# Changing a nanobody against an acyl carrier protein

The binder covers a mostly helical face of the acyl carrier protein from a Porticoccaceae bacterium. Two leucines and a methionine form a hydrophobic patch there, bordered by many acidic side chains and by a stretch bearing a phenylalanine, a lysine and a proline. Nothing here is measured: all structures and effects on binding are a model's predictions.

Target sequence: MDDSNQSAVEKTVREFIGKNPAVKSNHVEMDMSLKDLNIDSLEKLSIGMDLEDEYSIEFTDEEIEEFATVSDVVTAVETALTAKTEAQVASTPPQQSQHKTSGTNHSI

Starting nanobody: QVQLQESGGGLVQPGGSLRLSCAASGSVAGIRVMGWYRQPPGKQREWVATISNKGRIFYADSVKGRFAISRDNAKNTVYLQMNDLKPEDTAVYYCNAEEPYKSSWGQGTQVTVSS

Modelled complex:
Amino acid sequence: MDDSNQSAVEKTVREFIGKNPAVKSNHVEMDMSLKDLNIDSLEKLSIGMDLEDEYSIEFTDEEIEEFATVSDVVTAVETALTAKTEAQVASTPPQQSQHKTSGTNHSI
Amino acid sequence: QVQLQESGGGLVQPGGSLRLSCAASGSVAGIRVMGWYRQPPGKQREWVATISNKGRIFYADSVKGRFAISRDNAKNTVYLQMNDLKPEDTAVYYCNAEEPYKSSWGQGTQVTVSS
């Protein structure tokens, strides 16, 4: 982890896992197994709910149960954020208050 | 600030049943997840079952179909109905409650399954 090219989601997930009272490791790495971090199904649900609150997303029970590594959790958050952003764009018309000279109001 | 009180443990023959209770008191509004762990003699504590404040329920494979977790929100109490008990279910059973970044544990109740 010497290279600092991690996504903001990666850093947040690692921090939330590392703050969990059950975690015995002094560091949390993306390829680590949640079992090796002392995270059982109760802790997976607890961490999942913390992330749901932080990002205003929802995981299914199957997604939570299938978390096996730190990377799995990060992927689930990123996937849910992408889906949330796409749903919000689809239900919200493009902003009309921007300057006319700006082509940056990119609606699809 | 959350206190957990387990009850319902005891001695039972194989094939028998017990119902454990865990009553939560104190600052209970922040509890989102409650569950049961057990520590068999000479072994590490192991997870058994989980229930969330939204009714999400999970079981360890070793107890699926035999144990049922439930919650009485009015009493802030979680139950573990244990059926078809086996000698390997012998353990001290601990209740656990989790708030964001906080964990509370009960003192445990002994379950002994022996002929």

Numbering runs sequentially along each chain and follows no antibody scheme. Every change is made in the binder, on the best design so far, called the current lead.

## Trial 1

CDR3 takes P to K at position 100 and Y to G at position 101. The proline grazes target D50, while the tyrosine rests on target F16 and K19. Introduced into this binder, the pair is a predicted improvement for binding and is kept. K100 also only grazes D50, and G101 brushes target P21. These contacts do not explain the gain, though added positive charge may suit so acidic a surface.

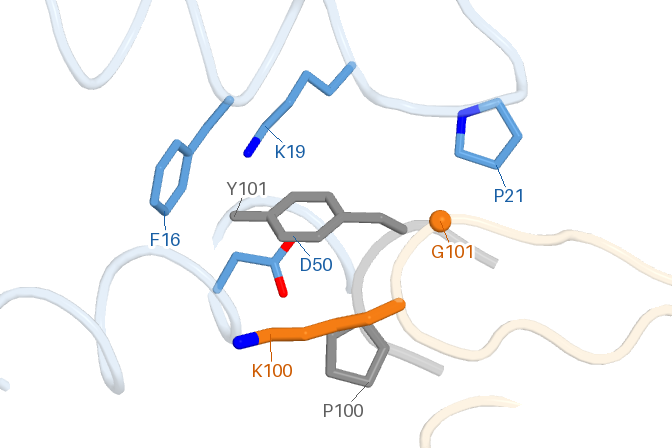
P to K at position 100 and Y to G at position 101, with old side chains gray, new ones orange, and target F16, K19, P21 and D50 blue. These views use one predicted model apiece and draw its polar contacts as dashes; the discussion ignores those that don't recur across predictions.

## Trial 2

The changes are G to M at position 35 in CDR1 and F to N at position 58 in CDR2. The glycine just reaches target L42, and the phenylalanine lies against target L45, D61 and E65. It seems from the prediction that this pair is strongly unfavorable to binding, and it is dropped. No reliable bound arrangement emerges. Losing the ring or crowding L42 could be responsible.

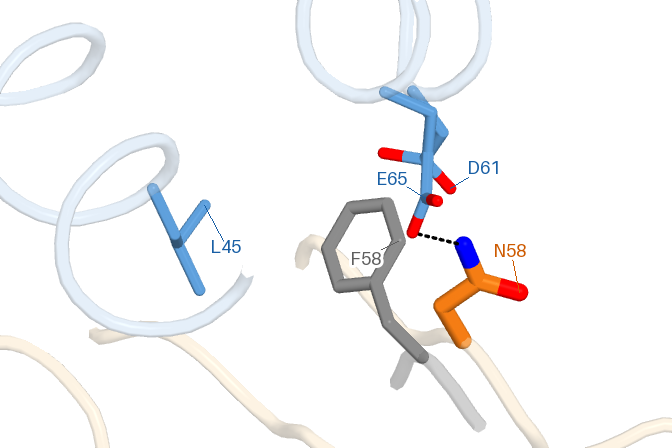
F to N at position 58, with target L45, D61 and E65.

## Trial 3

R to Y at position 32 in CDR1 accompanies F to N at position 58, again replacing the ring on target L45. The arginine touches target M49 and forms salt bridges with target D50 and D53. This variant's predicted affinity is far lower than the current lead's, so the lead stands. The model cannot place the binder with confidence, plausibly because charge pairing and aromatic packing disappear together.

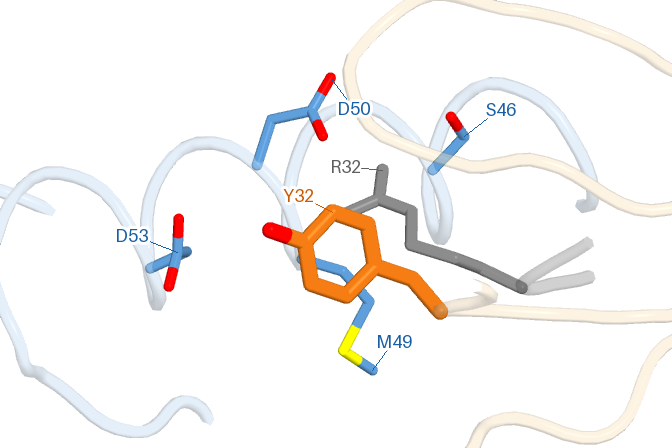
R to Y at position 32, with target S46, M49, D50 and D53.

## Trial 4

Next come V to L at position 33 in CDR1 and S to R at position 52 in CDR2. The valine sits on target L42 and L45, and the serine skims target L45 and M49. Together they are a large computed setback for binding and are discarded. There is no dependable pose to inspect, but larger side chains may not fit over the hydrophobic patch.

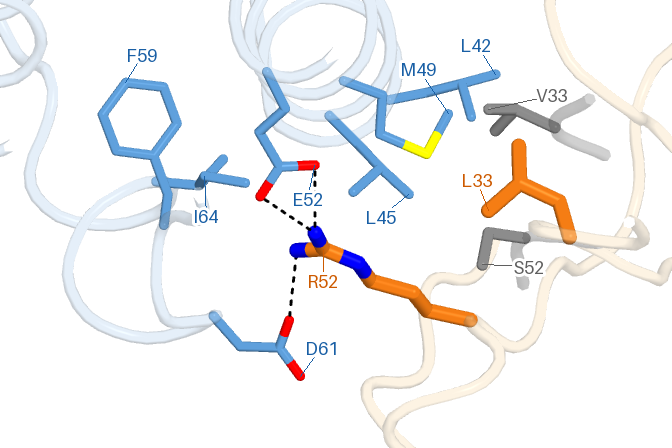
V to L at position 33 and S to R at position 52, with target residues including L42, L45 and M49.

## Trial 5

V to W at position 33, over the target's two leucines, joins E to Y at position 98 in CDR3. The glutamate touches target L42, hydrogen-bonds to target S46 and lies near the like charge of target E43. Placed in the current lead, the pair seems highly unfavorable to modelled binding and is not kept. The bound geometry is uncertain, and two bulky rings may simply hold the surfaces apart.

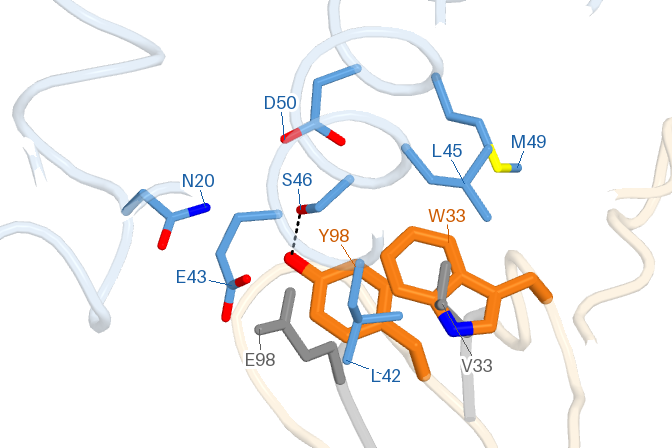
V to W at position 33 and E to Y at position 98, with target residues including L42, E43, L45 and S46.

## Trial 6

This trial makes R to K at position 32, which pairs with target D50 and D53, and E to H at position 98, beside target E43. The variant's computed affinity is higher, and it becomes the current lead. K32 preserves both salt bridges, while H98 keeps the hydrogen bond to target S46 and packs against it and L42. Binder W47, K54 and K100 gain packing on target L42, M49 and F16, respectively. Relief of repulsion from E43 is a likely reason, although neither change is tested alone.

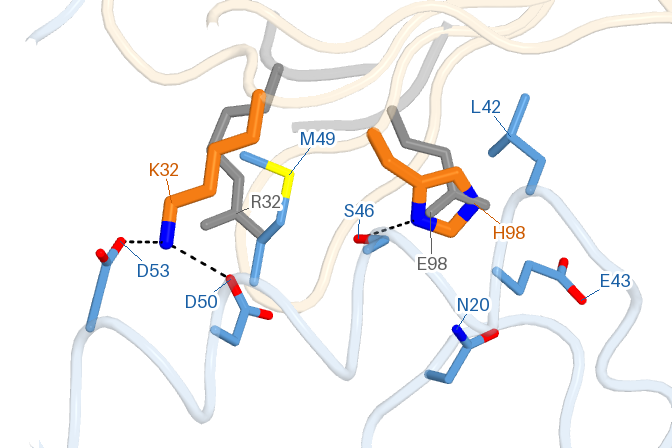
R to K at position 32 and E to H at position 98, with target residues including E43, S46, D50 and D53.

## Trial 7

F to V at position 58 is paired with K to L at position 100. The ring covers target L45, D61 and E65, and the lysine lies along target F16 and D50. Introduced into this binder, the pair is a predicted setback for binding and is dropped. L100 keeps the lysine's partners and binder S103 gains target P21, but V58 makes no lasting contact. Valine is probably too short, and the lost charge may also matter.

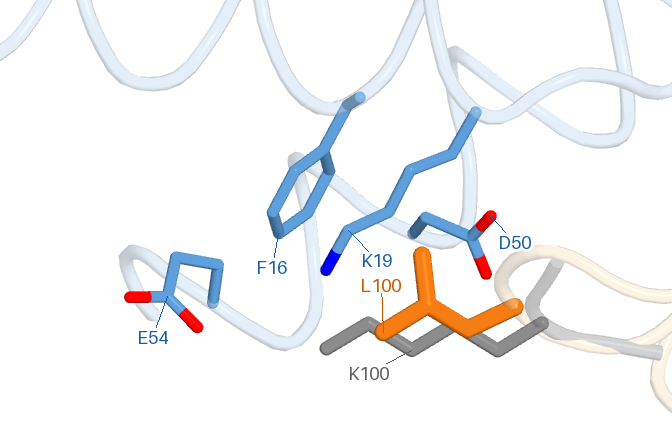
K to L at position 100, with target F16, K19, D50 and E54.

## Trial 8

The changes are I to L at position 31 in CDR1 and R to K at position 56 in CDR2. The isoleucine has no stable target contact. The arginine touches target L45, forms salt bridges with E52 and D61, and hydrogen-bonds to the F59 backbone. It seems that the pair is very unfavorable to predicted binding, so the current lead stays. L31 remains off the interface. K56 keeps most partners and adds target I64 but loses E52, while binder K100 leaves target F16. Arginine's broad charged group may span two acids better than lysine's single amine.

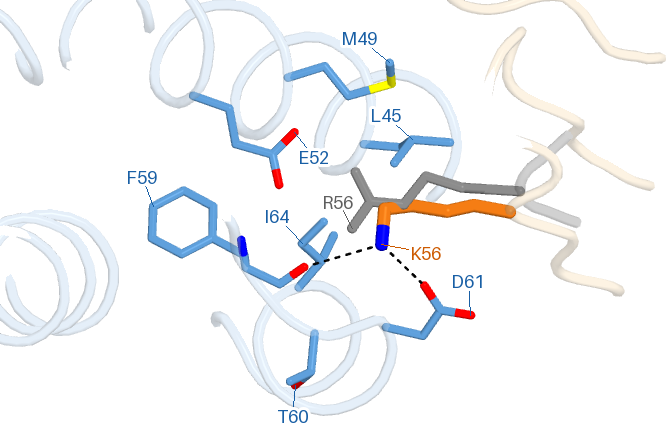
R to K at position 56, with target residues including E52, F59, D61 and I64.

## Trial 9

K to Q at position 54 alters a CDR2 residue that leans on target M49. Seemingly, the variant's modelled affinity is about the same as the current lead's, and lysine stays. Q54 only brushes M49, suggesting that neither this packing nor this charge contributes much.

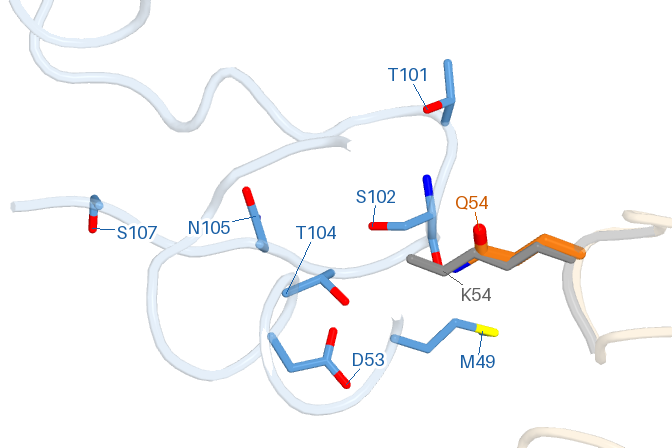
K to Q at position 54, with target residues including M49 and D53.

## Trial 10

CDR2 takes N to S at position 53, which grazes target M49, and F to I at position 58, which covers target L45, D61 and E65. The combination is a computed setback for binding and is set aside. S53 still grazes M49, but I58 barely reaches target S41 and E65. The lost ring packing probably outweighs new contacts elsewhere, including a salt bridge from binder K100 to target E54.

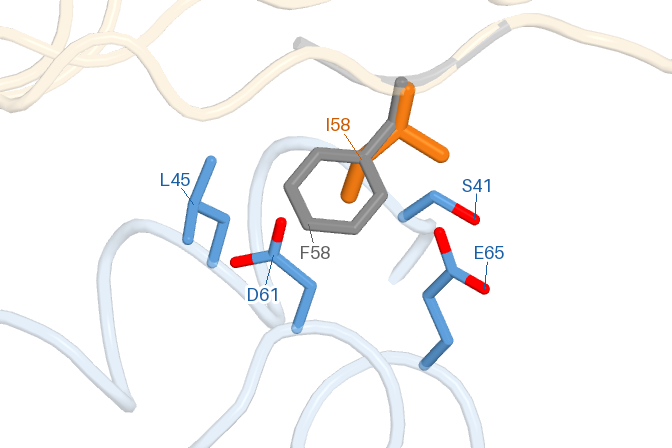
F to I at position 58, with target S41, L45, D61 and E65.

## Trial 11

G to F at position 101 replaces a residue that only skims target K19 and P21. Placed in the current lead, it seems favorable to predicted binding and is carried forward. F101 settles on target F16 and K19, as the starting tyrosine does. Binder H98 gains target P21, while binder K32 loses its packing on target M49. Restored aromatic contact probably explains the gain, hinting that the benefit in trial 1 comes from the lysine.

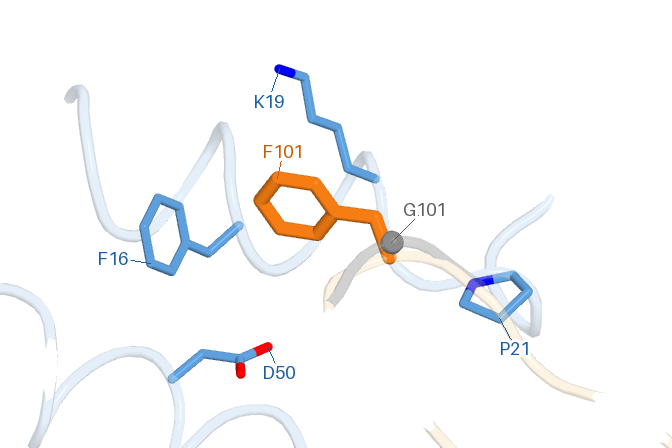
G to F at position 101, with target F16, K19, P21 and D50.

## Trial 12

F to Y at position 58, on target L45, D61 and E65, comes with S to F at position 103 in CDR3, at the edge of target P21. The variant's expected affinity is lower, and it is not kept. Y58 retains the packing and adds a hydrogen bond to D61. F103 covers target P21 and A22, while binder H98 loses P21. The contacts offer no clear explanation.

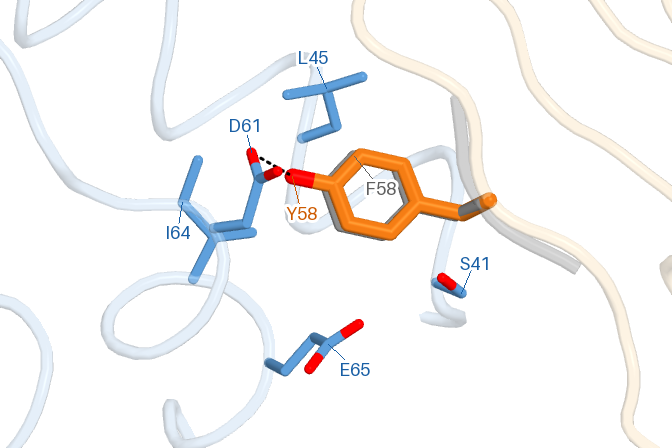
F to Y at position 58, with target residues including L45, D61 and E65.

## Trial 13

K to R at position 100 swaps the side chain lying along target F16 and D50. Introduced into this binder, it is predicted to be roughly neutral for binding, so lysine remains. R100 keeps that packing, forms salt bridges with target D50 and E54, and hydrogen-bonds to the D50 backbone. The cost of stripping water from these charges may cancel the benefit.

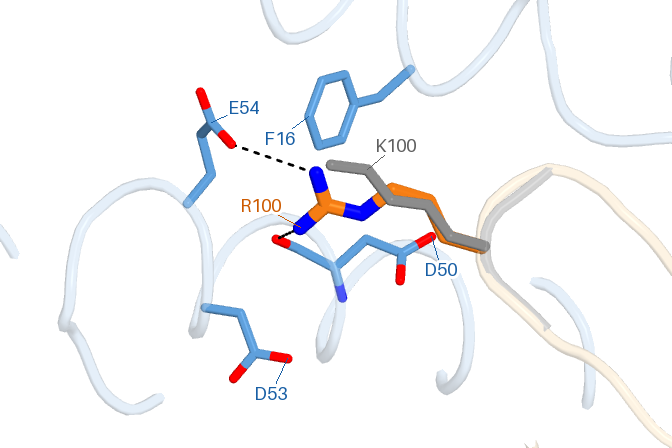
K to R at position 100, with target F16, D50, D53 and E54.

## Trial 14

T to F at position 50 in CDR2 joins K to H at position 100. The threonine rests on target L42, and the lysine on target F16 and D50. The pair seems strongly unfavorable to computed binding and is discarded. F50 meets target S41, L42 and L45, while binder V33 loses target S46. H100 hydrogen-bonds to D50 but leaves F16. Central crowding, a weaker positive charge or both may be to blame.

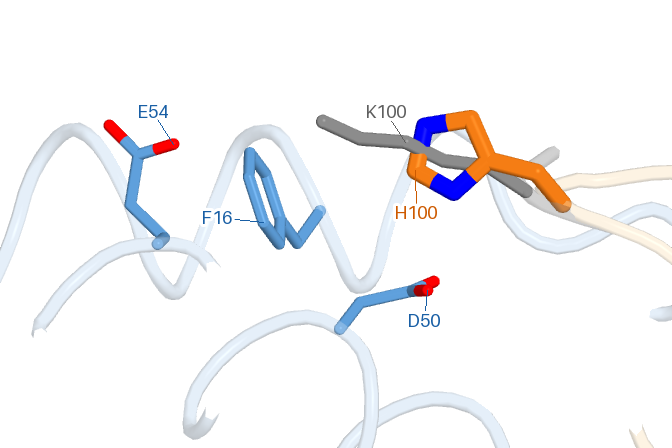
K to H at position 100, with target F16, D50 and E54.

## Trial 15

T to I at position 50, on target L42, is combined with F to Y at position 58, on target L45, D61 and E65. Predicted affinity is far lower than that of the current lead, which stands. I50 adds target S41 and Y58 again hydrogen-bonds to D61, but binder R56 slips off L45. The pair may disturb how CDR2 sits, though the contacts hardly explain so large a drop.

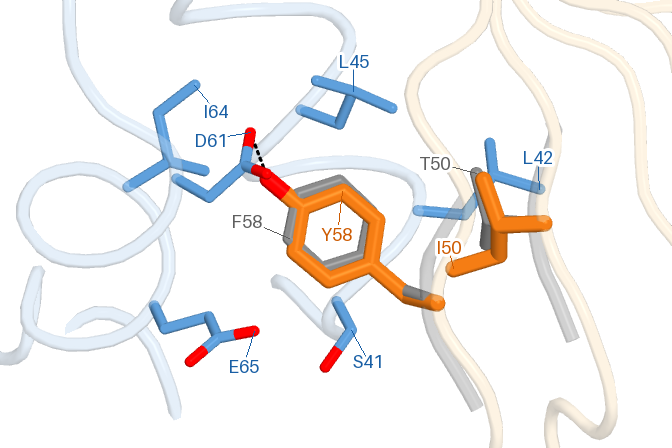
T to I at position 50 and F to Y at position 58, with target residues including S41, L42, L45 and D61.

## Trial 16

H to R at position 98 replaces a residue that touches target P21, L42 and S46 and hydrogen-bonds to S46. In the model it is an essentially neutral change for binding, and histidine stays. R98 keeps those contacts and adds a salt bridge to target E43. Avoiding a negative charge here may matter more than supplying a positive one.

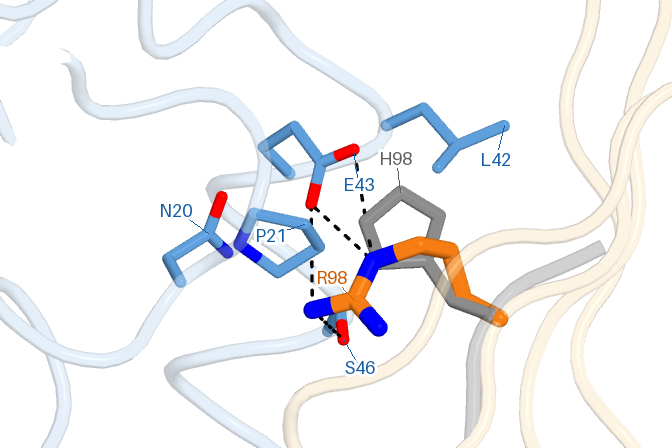
H to R at position 98, with target residues including P21, L42, E43 and S46.

## Trial 17

V to W at position 33 accompanies K to S at position 54. The valine nestles against target L42, L45 and S46, while the lysine now only grazes target M49 and D53. It seems that the pair is very unfavorable to predicted binding, and it is dropped. No trustworthy pose results. Since position 54 tolerates glutamine, tryptophan's bulk is the likelier cause.

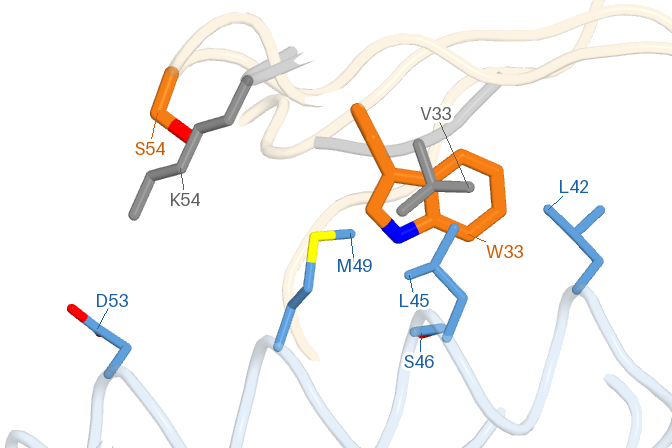
V to W at position 33 and K to S at position 54, with target L42, L45, S46, M49 and D53.

## The resulting design

The best design is the lead from trial 11, which differs from the start by K32, H98, K100 and F101. Its predicted binding is far better, and its interface is modelled with confidence.

Final nanobody: QVQLQESGGGLVQPGGSLRLSCAASGSVAGIKVMGWYRQPPGKQREWVATISNKGRIFYADSVKGRFAISRDNAKNTVYLQMNDLKPEDTAVYYCNAHEKFKSSWGQGTQVTVSS

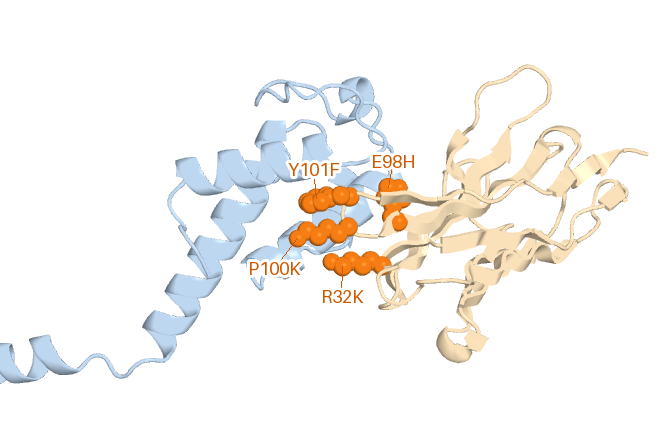
The whole final complex, with the target pale blue, the binder pale orange and side chains that differ from the start as orange spheres.

## What this target wants

Over the target's central L42, L45 and M49, the predictions favor compact binder residues: V33, T50 and S52. Every variant that enlarges one fares far worse, though always alongside a second change. Nearby, the untested framework residues Y37 and W47 meet the target stretch from D40 to E43.

Around that center, the predictions favor positive charges and rings. Binder position 32 suits lysine or arginine facing target D50 and D53, position 56 an arginine spanning target E52 and D61, and position 100 either basic residue beside target F16 and D50. Position 98 suits histidine or arginine, which hydrogen-bond to target S46 without repelling E43. Phenylalanine is favored at position 58, against target L45, and at position 101, against target F16 and K19, the only gain isolated by a single change.

The predictions argue against crowding the center, replacing binder R56 or F58, or placing an acid beside target E43. Extra hydrogen bonds and salt bridges do not by themselves improve predicted binding.